Researcher: How does the starting design, a 92-residue minibinder, sit on this bacterial HxlR-family transcriptional regulator?

Target: MKHITSRWGVLVLLVLAGETRRFSELRRLIGGVSERMLAQTLQWLEADGLVRRVAYEVVPPHVEYSLTPLGQQAAAKVRDLADWIEGSVPQIVQHWNQAPAN

Starting binder: PKYTIIIEIFAGAFSILAEKVIKLADDGGNPSTSDIIKVAFMLFEEVKKSVVDLIKDIVGDPDERREEIKEAERILEDTFKDVLKKIFKKFQ

Here is the predicted structure of the unmutated complex.
Amino acid sequence: MKHITSRWGVLVLLVLAGETRRFSELRRLIGGVSERMLAQTLQWLEADGLVRRVAYEVVPPHVEYSLTPLGQQAAAKVRDLADWIEGSVPQIVQHWNQAPAN
Amino acid sequence: PKYTIIIEIFAGAFSILAEKVIKLADDGGNPSTSDIIKVAFMLFEEVKKSVVDLIKDIVGDPDERREEIKEAERILEDTFKDVLKKIFKKFQ
Repeated sequence: MKHITSRWGVLVLLVLAGETRRFSELRRLIGGVSERMLAQTLQWLEADGLVRRVAYEVVPPHVEYSLTPLGQQAAAKVRDLADWIEGSVPQIVQHWNQAPAN
Repeated sequence: PKYTIIIEIFAGAFSILAEKVIKLADDGGNPSTSDIIKVAFMLFEEVKKSVVDLIKDIVGDPDERREEIKEAERILEDTFKDVLKKIFKKFQ
């Protein structure tokens, strides 16, 4: 799997955490992702069971995306990692700046 | 392997968070390369633990679970090697 696609996958999981979204909402919220790359990322995540795609038989056609239970588990762990970094790294950097000299 | 995409997601998360560590080190007065590597390794270990724990939680068959964990470790180690190359290039 290509490295750039996995990074878009991370953002898709985090944006879908706790809320069903349409394709246009995902593209707007993620920013910087092309339509082609977002569609490819969603297909990738759906194929492995992380994302659920629901297409409604209406006019105009309406498609929604949400996390599966497995996708929610993965997103939660990624969120915990991000929170750990955001909470810890400023303190670690502060220690770097104060020199270890003892 | 059946869960390759999940594994790749955690590798992607590691890459994103490691880049944040590198940026903070660059902005923060250029600590030693070994200090930066230590934090990157701590992050690598946390990411590995997270994906291994998830695999243990969702994969019931012992042989399949062992294979998925082996693949996760391989992919994350390769990603960590890429992170180390970036650190050495930027801070050496």

Modeller: Two binder helices lie against a largely helical, hydrophobic surface. Helix 1 runs from the target's W44 and D48, past V10 and L81, to N97, forming salt bridges with R7 and E86. Helix 2 returns along the target's W96, W84, K77 and L70. All structures and binding changes here are computed, with no measurement to confirm them.

Researcher: Each step alters the template, the best binder so far. What does F10->L/K20->L do?

Modeller: It is predicted to weaken binding greatly, and no reliable pose emerges. F10 lay against target A74, K77, V78 and L81, while K20 paired with E86. Leucine offers less surface than the ring and cannot make the salt bridge, so either substitution could matter.

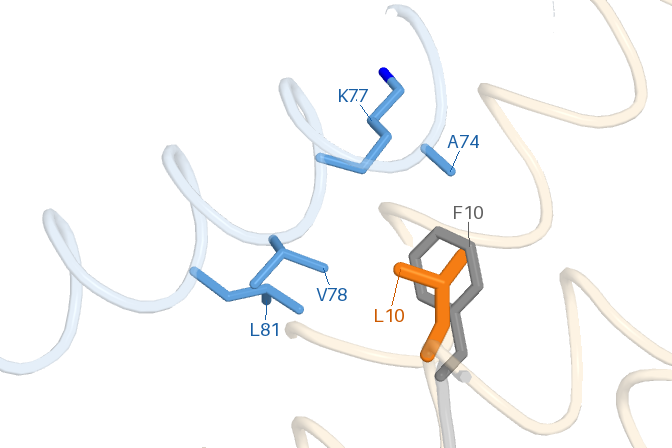
F10->L by target A74, K77, V78 and L81, with the old side chain gray, the new orange and target residues blue. Each close-up shows one of several predicted models, with close polar atoms joined by dashes; the text counts only contacts that most of the models share.

Researcher: And K2->V/I16->H?

Modeller: Computed binding falls sharply, again without a convincing pose. K2 only grazed target D48, whereas I16 rested on R7 and V10, where polar histidine may be a poor replacement.

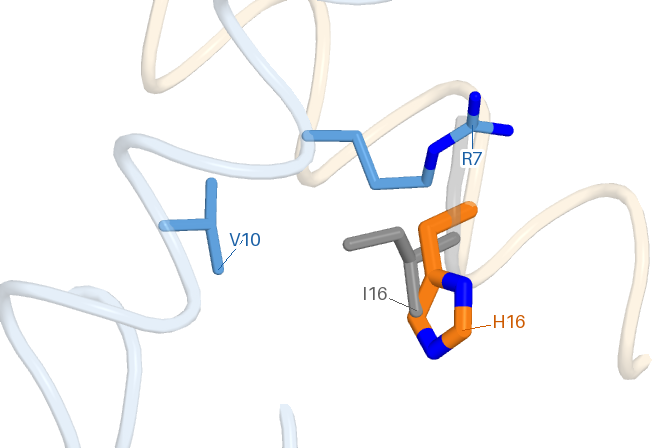
I16->H beside target R7 and V10.

Researcher: What about T4->R/I5->K/I16->Y?

Modeller: Predicted binding is much reduced. R4 finds no lasting partner, K5 loses isoleucine's contact with target W44, and Y16 keeps R7 but not V10. The E19 salt bridge to target R7 also goes. Both isoleucine sites probably prefer nonpolar side chains.

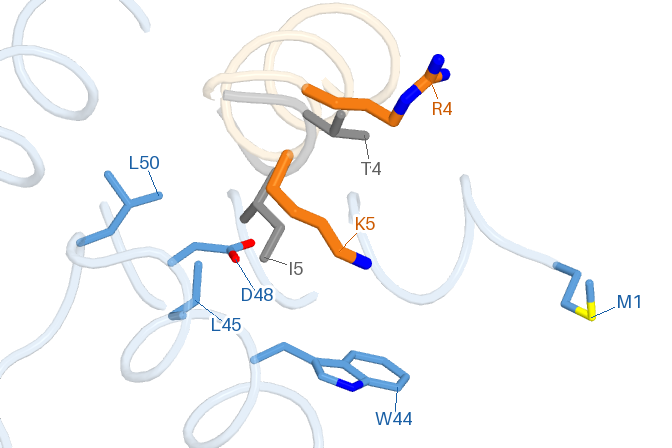
I5->K/T4->R near target W44, L45 and D48.

Researcher: How does I5->F/G12->S/G28->A/V39->L fare?

Modeller: It is predicted to strengthen binding and becomes the template. F5 spreads beyond target W44 and D48 onto T5, S6 and L45. S12 hydrogen-bonds to target S6, which glycine hardly reached. L39 adds target V89 to I92 and W96, and A28 keeps the backbone bond to N97. Fuller packing plausibly helps, though no one substitution can be credited.

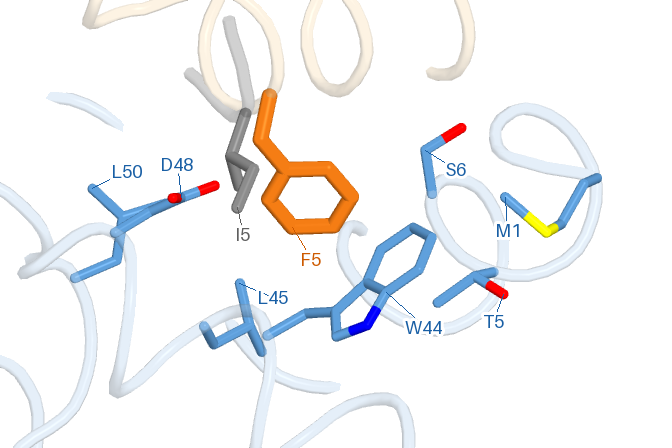
I5->F among target T5, S6, W44, L45 and D48.

Researcher: What happens with S12->V/L43->W?

Modeller: The model makes binding far less likely and cannot place the binder with confidence. Valine lacks the hydroxyl that bonded to target S6, and tryptophan may be too large where L43 met W84 and I85.

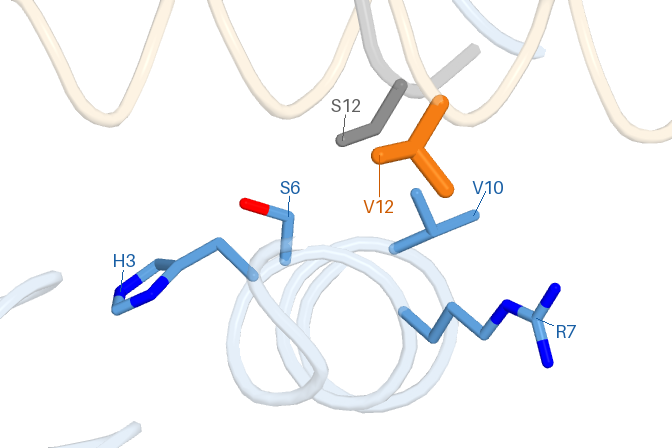
S12->V near target S6, R7 and V10.

Researcher: And E8->S/S12->F/P31->D?

Modeller: Predicted binding is reduced. F12 still touches target S6 and R7 but has no hydrogen bond, and binder I16 and E19 lose R7, perhaps crowded out. D31 gives up proline's contact with target W96, while position 8 stays marginal.

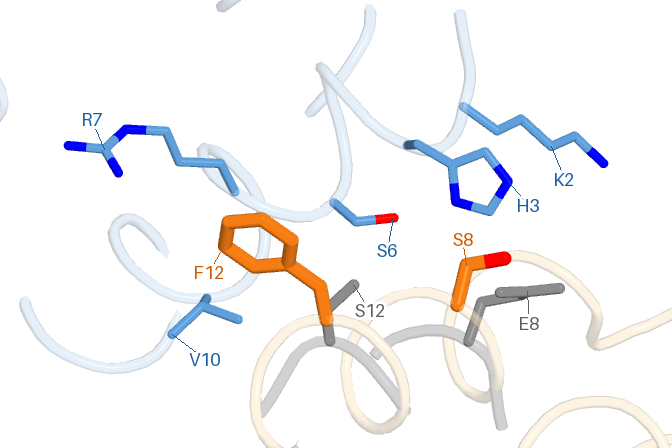
S12->F/E8->S by target H3, S6 and R7.

Researcher: What comes of I9->V/S15->E/L24->Y?

Modeller: Computed binding goes up, making this the template. The smaller V9 retains target S6, G9 and V10 but not L13. E15 turns a hydrogen bond with target R7 into a salt bridge. Y24 keeps target V89, adds P90 and hydrogen-bonds to E86. These polar pairings may outweigh the lost packing.

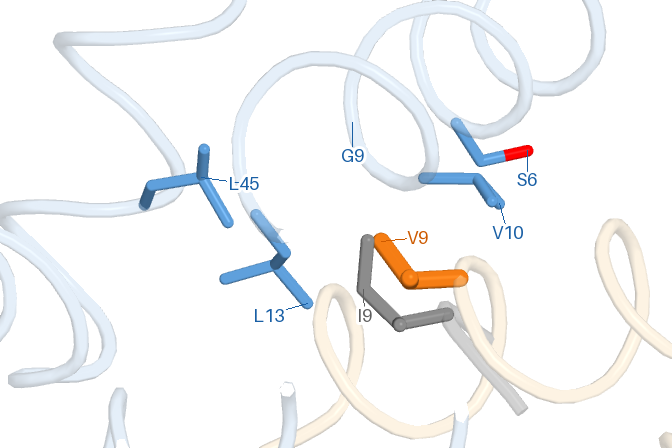
I9->V among target S6, G9, V10 and L13.

Researcher: How about E8->K/L17->I/D57->E/I58->V?

Modeller: That is expected to reduce affinity. I17 still meets target L81, A82 and I85, V58 still meets L70, and positions 8 and 57 remain peripheral. Y24 loses its bond to target E86, but otherwise the contacts explain little.

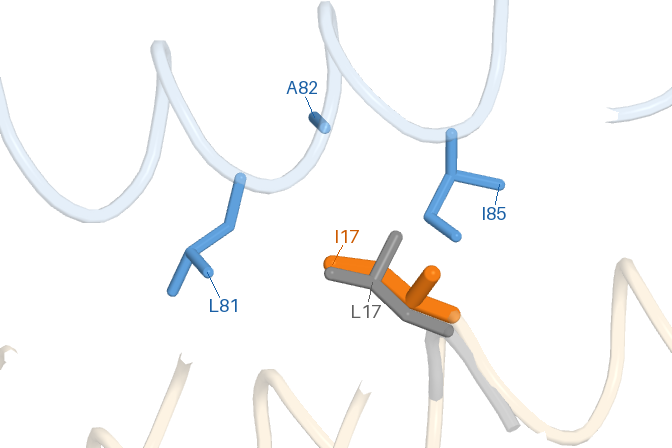
L17->I against target L81, A82 and I85.

Researcher: And F5->I/A28->Y/L39->F?

Modeller: Computed binding goes down. I5 touches only target D48, giving up the ring's contacts with T5, S6, T41, W44 and L45, a plausible cause. Y28 keeps the backbone bond to target N97, and F39 exchanges V89 for I85.

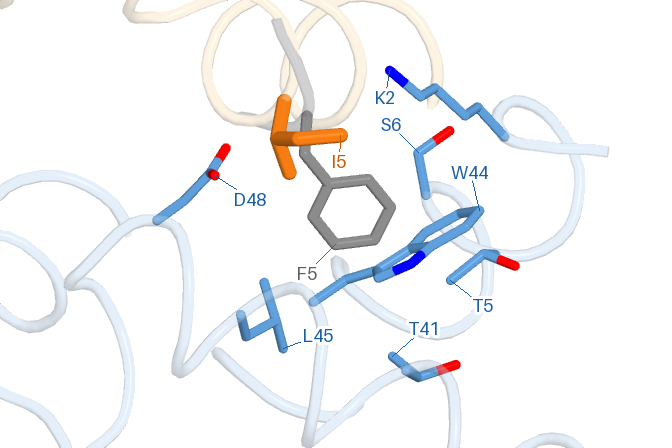
F5->I by target T5, S6, W44, L45 and D48.

Researcher: What does V21->I/D35->N/E46->K give?

Modeller: Predicted binding is improved, and this is the new template. K46 lies on target W84, where glutamate only brushed L81; lysine's long chain and positive charge can suit an aromatic ring. N35 stays on target W96 without aspartate's charge. I21 keeps target I85 but loses V89 in this model.

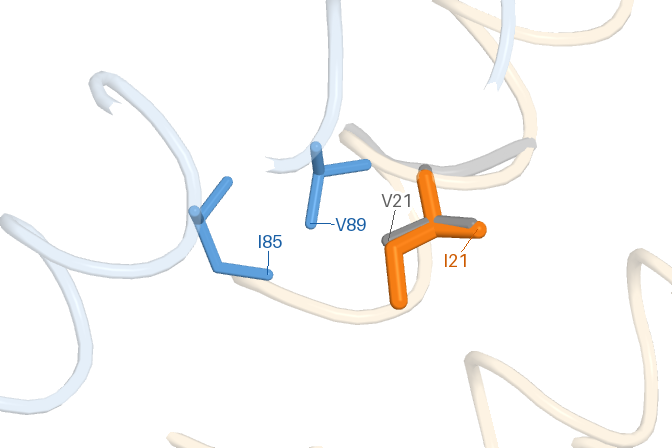
V21->I beside target I85 and V89.

Researcher: And I6->M/K20->R?

Modeller: The pair is expected to enhance affinity and is carried forward. Flexible M6 reaches target L70 while keeping L50 and the backbone bond to D48, and binder Y3 also settles on L70. R20 leaves target I85 but preserves the E86 salt bridge. Better coverage of L70 may contribute.

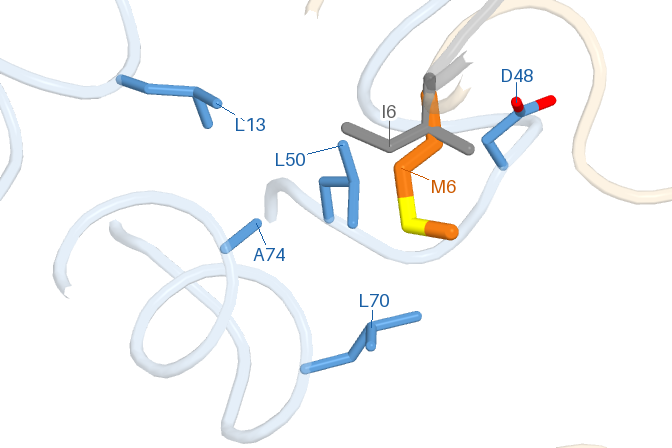
I6->M near target D48, L50 and L70.

Researcher: What about F10->M/S50->N/D53->T?

Modeller: Predicted binding is essentially unchanged, so the template stays. M10 retains only target V78 of the ring's partners, while N50 and T53 remain by K77. Binder A13 and L43 pick up target V78 and L81, perhaps compensating.

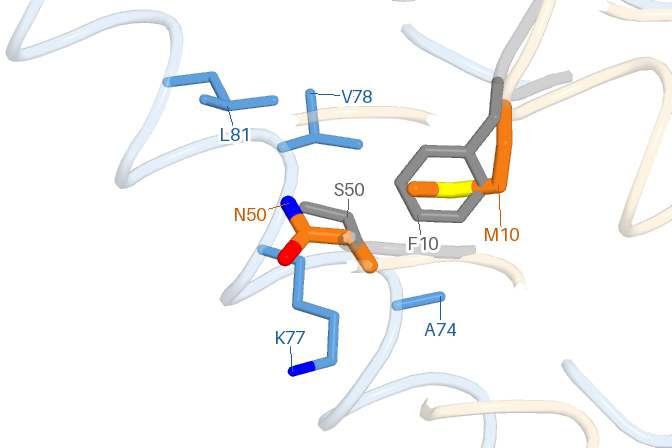
F10->M/S50->N by target A74, K77, V78 and L81.

Researcher: How does S12->N/I36->W/L54->S do?

Modeller: It is predicted to weaken binding substantially. N12 keeps serine's contacts, and W36 adds target V93 to W96. However, S54 abandons leucine's packing on target Q73, A74 and K77, and binder Y3 and M6 lose L70. A small polar residue may leave that patch uncovered.

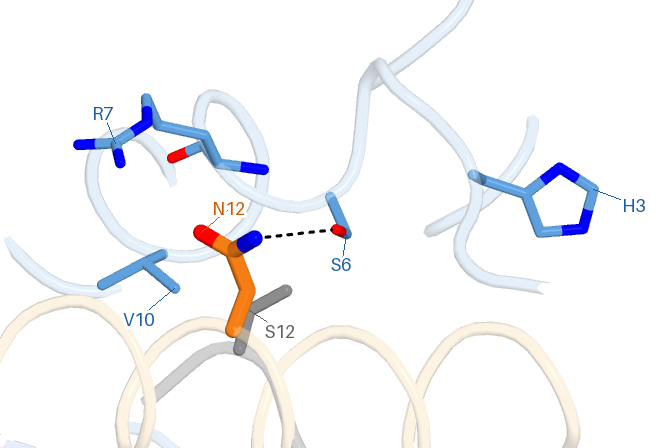
S12->N near target S6 and R7.

Researcher: And N35->H/L54->V?

Modeller: Computed binding holds about level, and the template is retained. H35 stays on target W96. V54 keeps only K77, with which binder D53 gains a salt bridge. A smaller side chain seems tolerable at 54 if it is nonpolar.

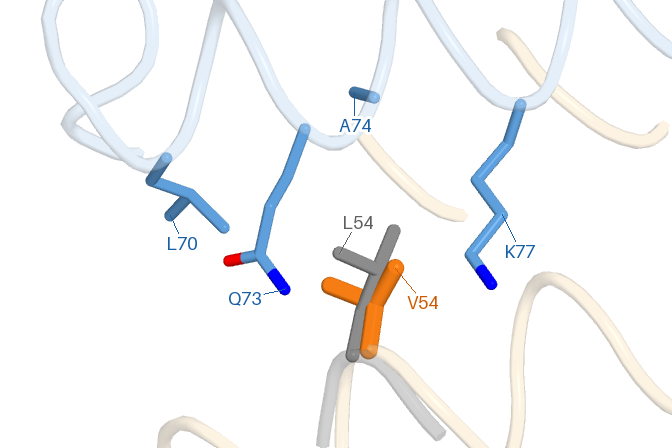
L54->V by target Q73, A74 and K77.

Researcher: What follows from M6->H/A13->I/L17->Y?

Modeller: By the model, binding is much less likely. H6 loses the backbone bond to target D48, and Y17 loses L81. I13 adds target V78 and L81 to V10, but binder V9 and F10 shed contacts, suggesting that extra bulk disturbs the seating of helix 1.

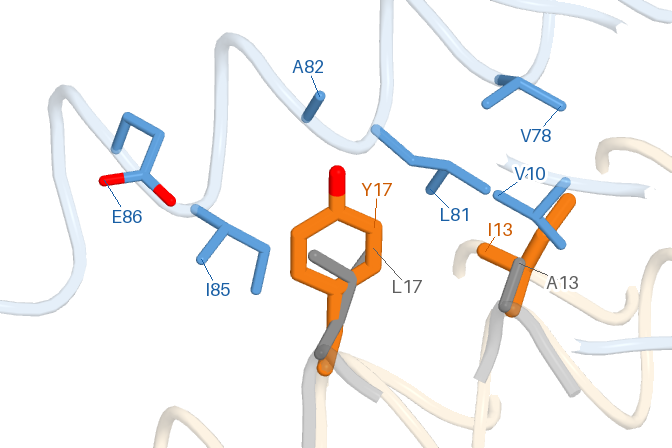
L17->Y/A13->I among target V10, V78, L81, A82 and I85.

Researcher: And E8->R/S12->N/A28->F?

Modeller: Expected affinity drops. This time N12 lacks serine's hydrogen bonds to target S6 and the R7 backbone, and binder I16 comes off R7 and V10. R8 hardly touches the target. F28 gains target V93 and N97, apparently too little to compensate.

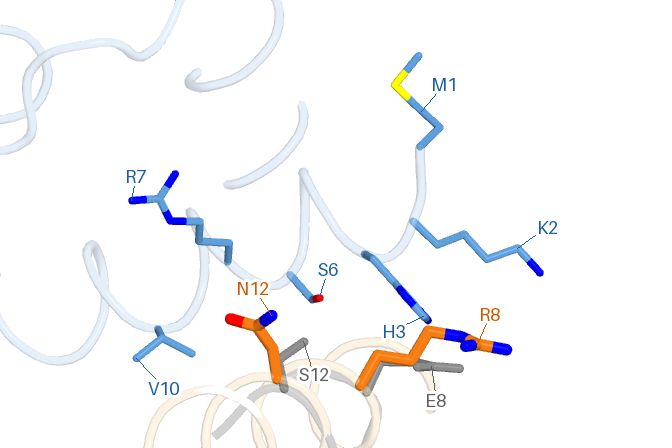
S12->N/E8->R near target H3, S6, R7 and V10.

Researcher: What about R20->Y/L43->K?

Modeller: Computed binding goes down steeply. Y20 touches target I85 but forfeits the E86 salt bridge. K43 keeps target W84 but loses I85, putting a charge in a hydrophobic spot, and binder L17 slips off L81 and A82. Either substitution could be responsible.

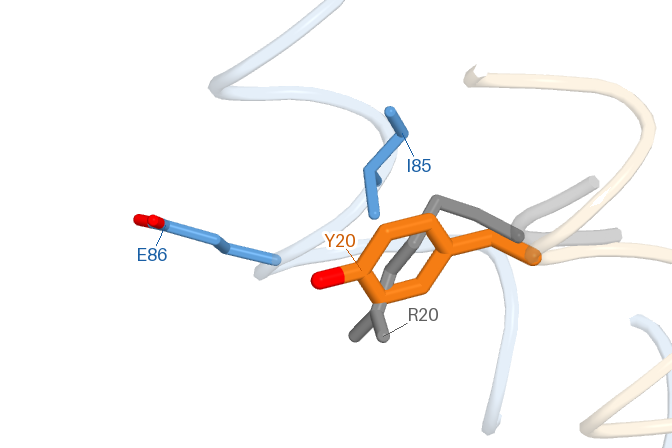
R20->Y beside target I85 and E86.

Researcher: And R20->F/A28->G/L54->D?

Modeller: A large reduction in affinity is predicted. F20 cannot pair with target E86, and G28 makes no lasting contact. D54 gains a salt bridge to target K77 but loses Q73 and A74, while binder Y3 and M6 leave L70. The new charge pair seemingly cannot offset these losses.

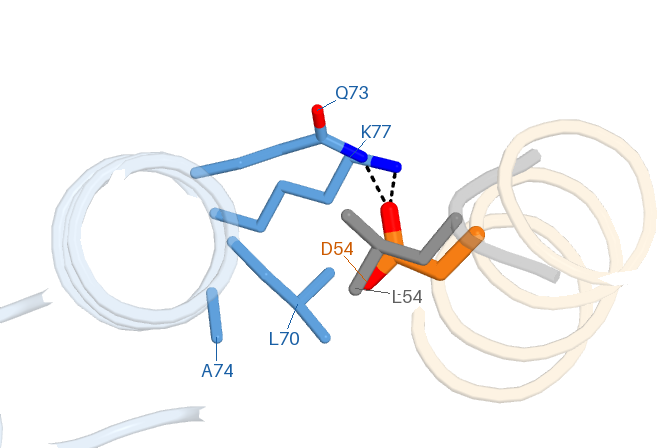
L54->D by target L70, Q73, A74 and K77.

Researcher: Which design is best overall?

Modeller: The template reached with I6->M/K20->R, which carries all four accepted steps. Its modelled interface is confident, and its predicted binding is far better than the start's.

Final binder: PKYTFMIEVFASAFEILAERIIKYADDAGNPSTSNIIKLAFMLFEKVKKSVVDLIKDIVGDPDERREEIKEAERILEDTFKDVLKKIFKKFQ

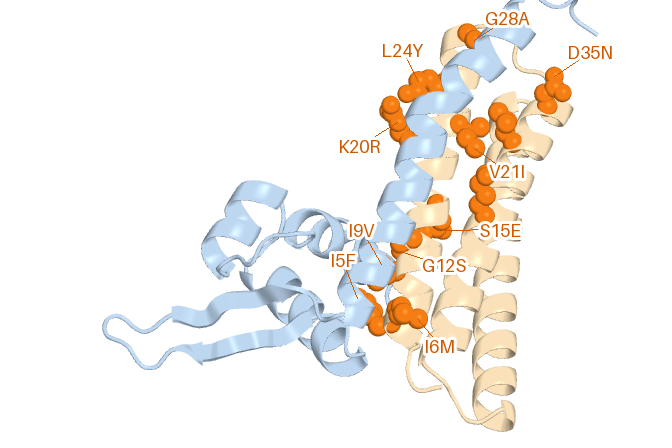
The final complex, with the target pale blue, the binder pale orange and side chains that differ from the start as orange spheres.

Researcher: So what does this target want from a binder?

Modeller: Substitutions came in groups, so individual preferences are inferences. The predictions favor a hydrophobic core on helix 1: phenylalanine at 5 against target W44 and L45, methionine at 6 over L50 and L70, valine at 9 and isoleucine at 16 by V10, phenylalanine or methionine at 10 by V78, and leucine at 17 on L81 and I85. On helix 2, they favor leucines at 39 and 43 against target W96 and W84, and leucine or valine at 54.

Around that core, they favor serine at 12 for target S6, acidic residues at 15 and 19 near R7, arginine or lysine at 20 and tyrosine at 24 for E86, and lysine at 46 over W84. They disfavor losing the positive charge at 20, enlarging 12, adding bulk at 13 and 17 together, and putting polar or charged side chains at 5, 16, 43 or 54.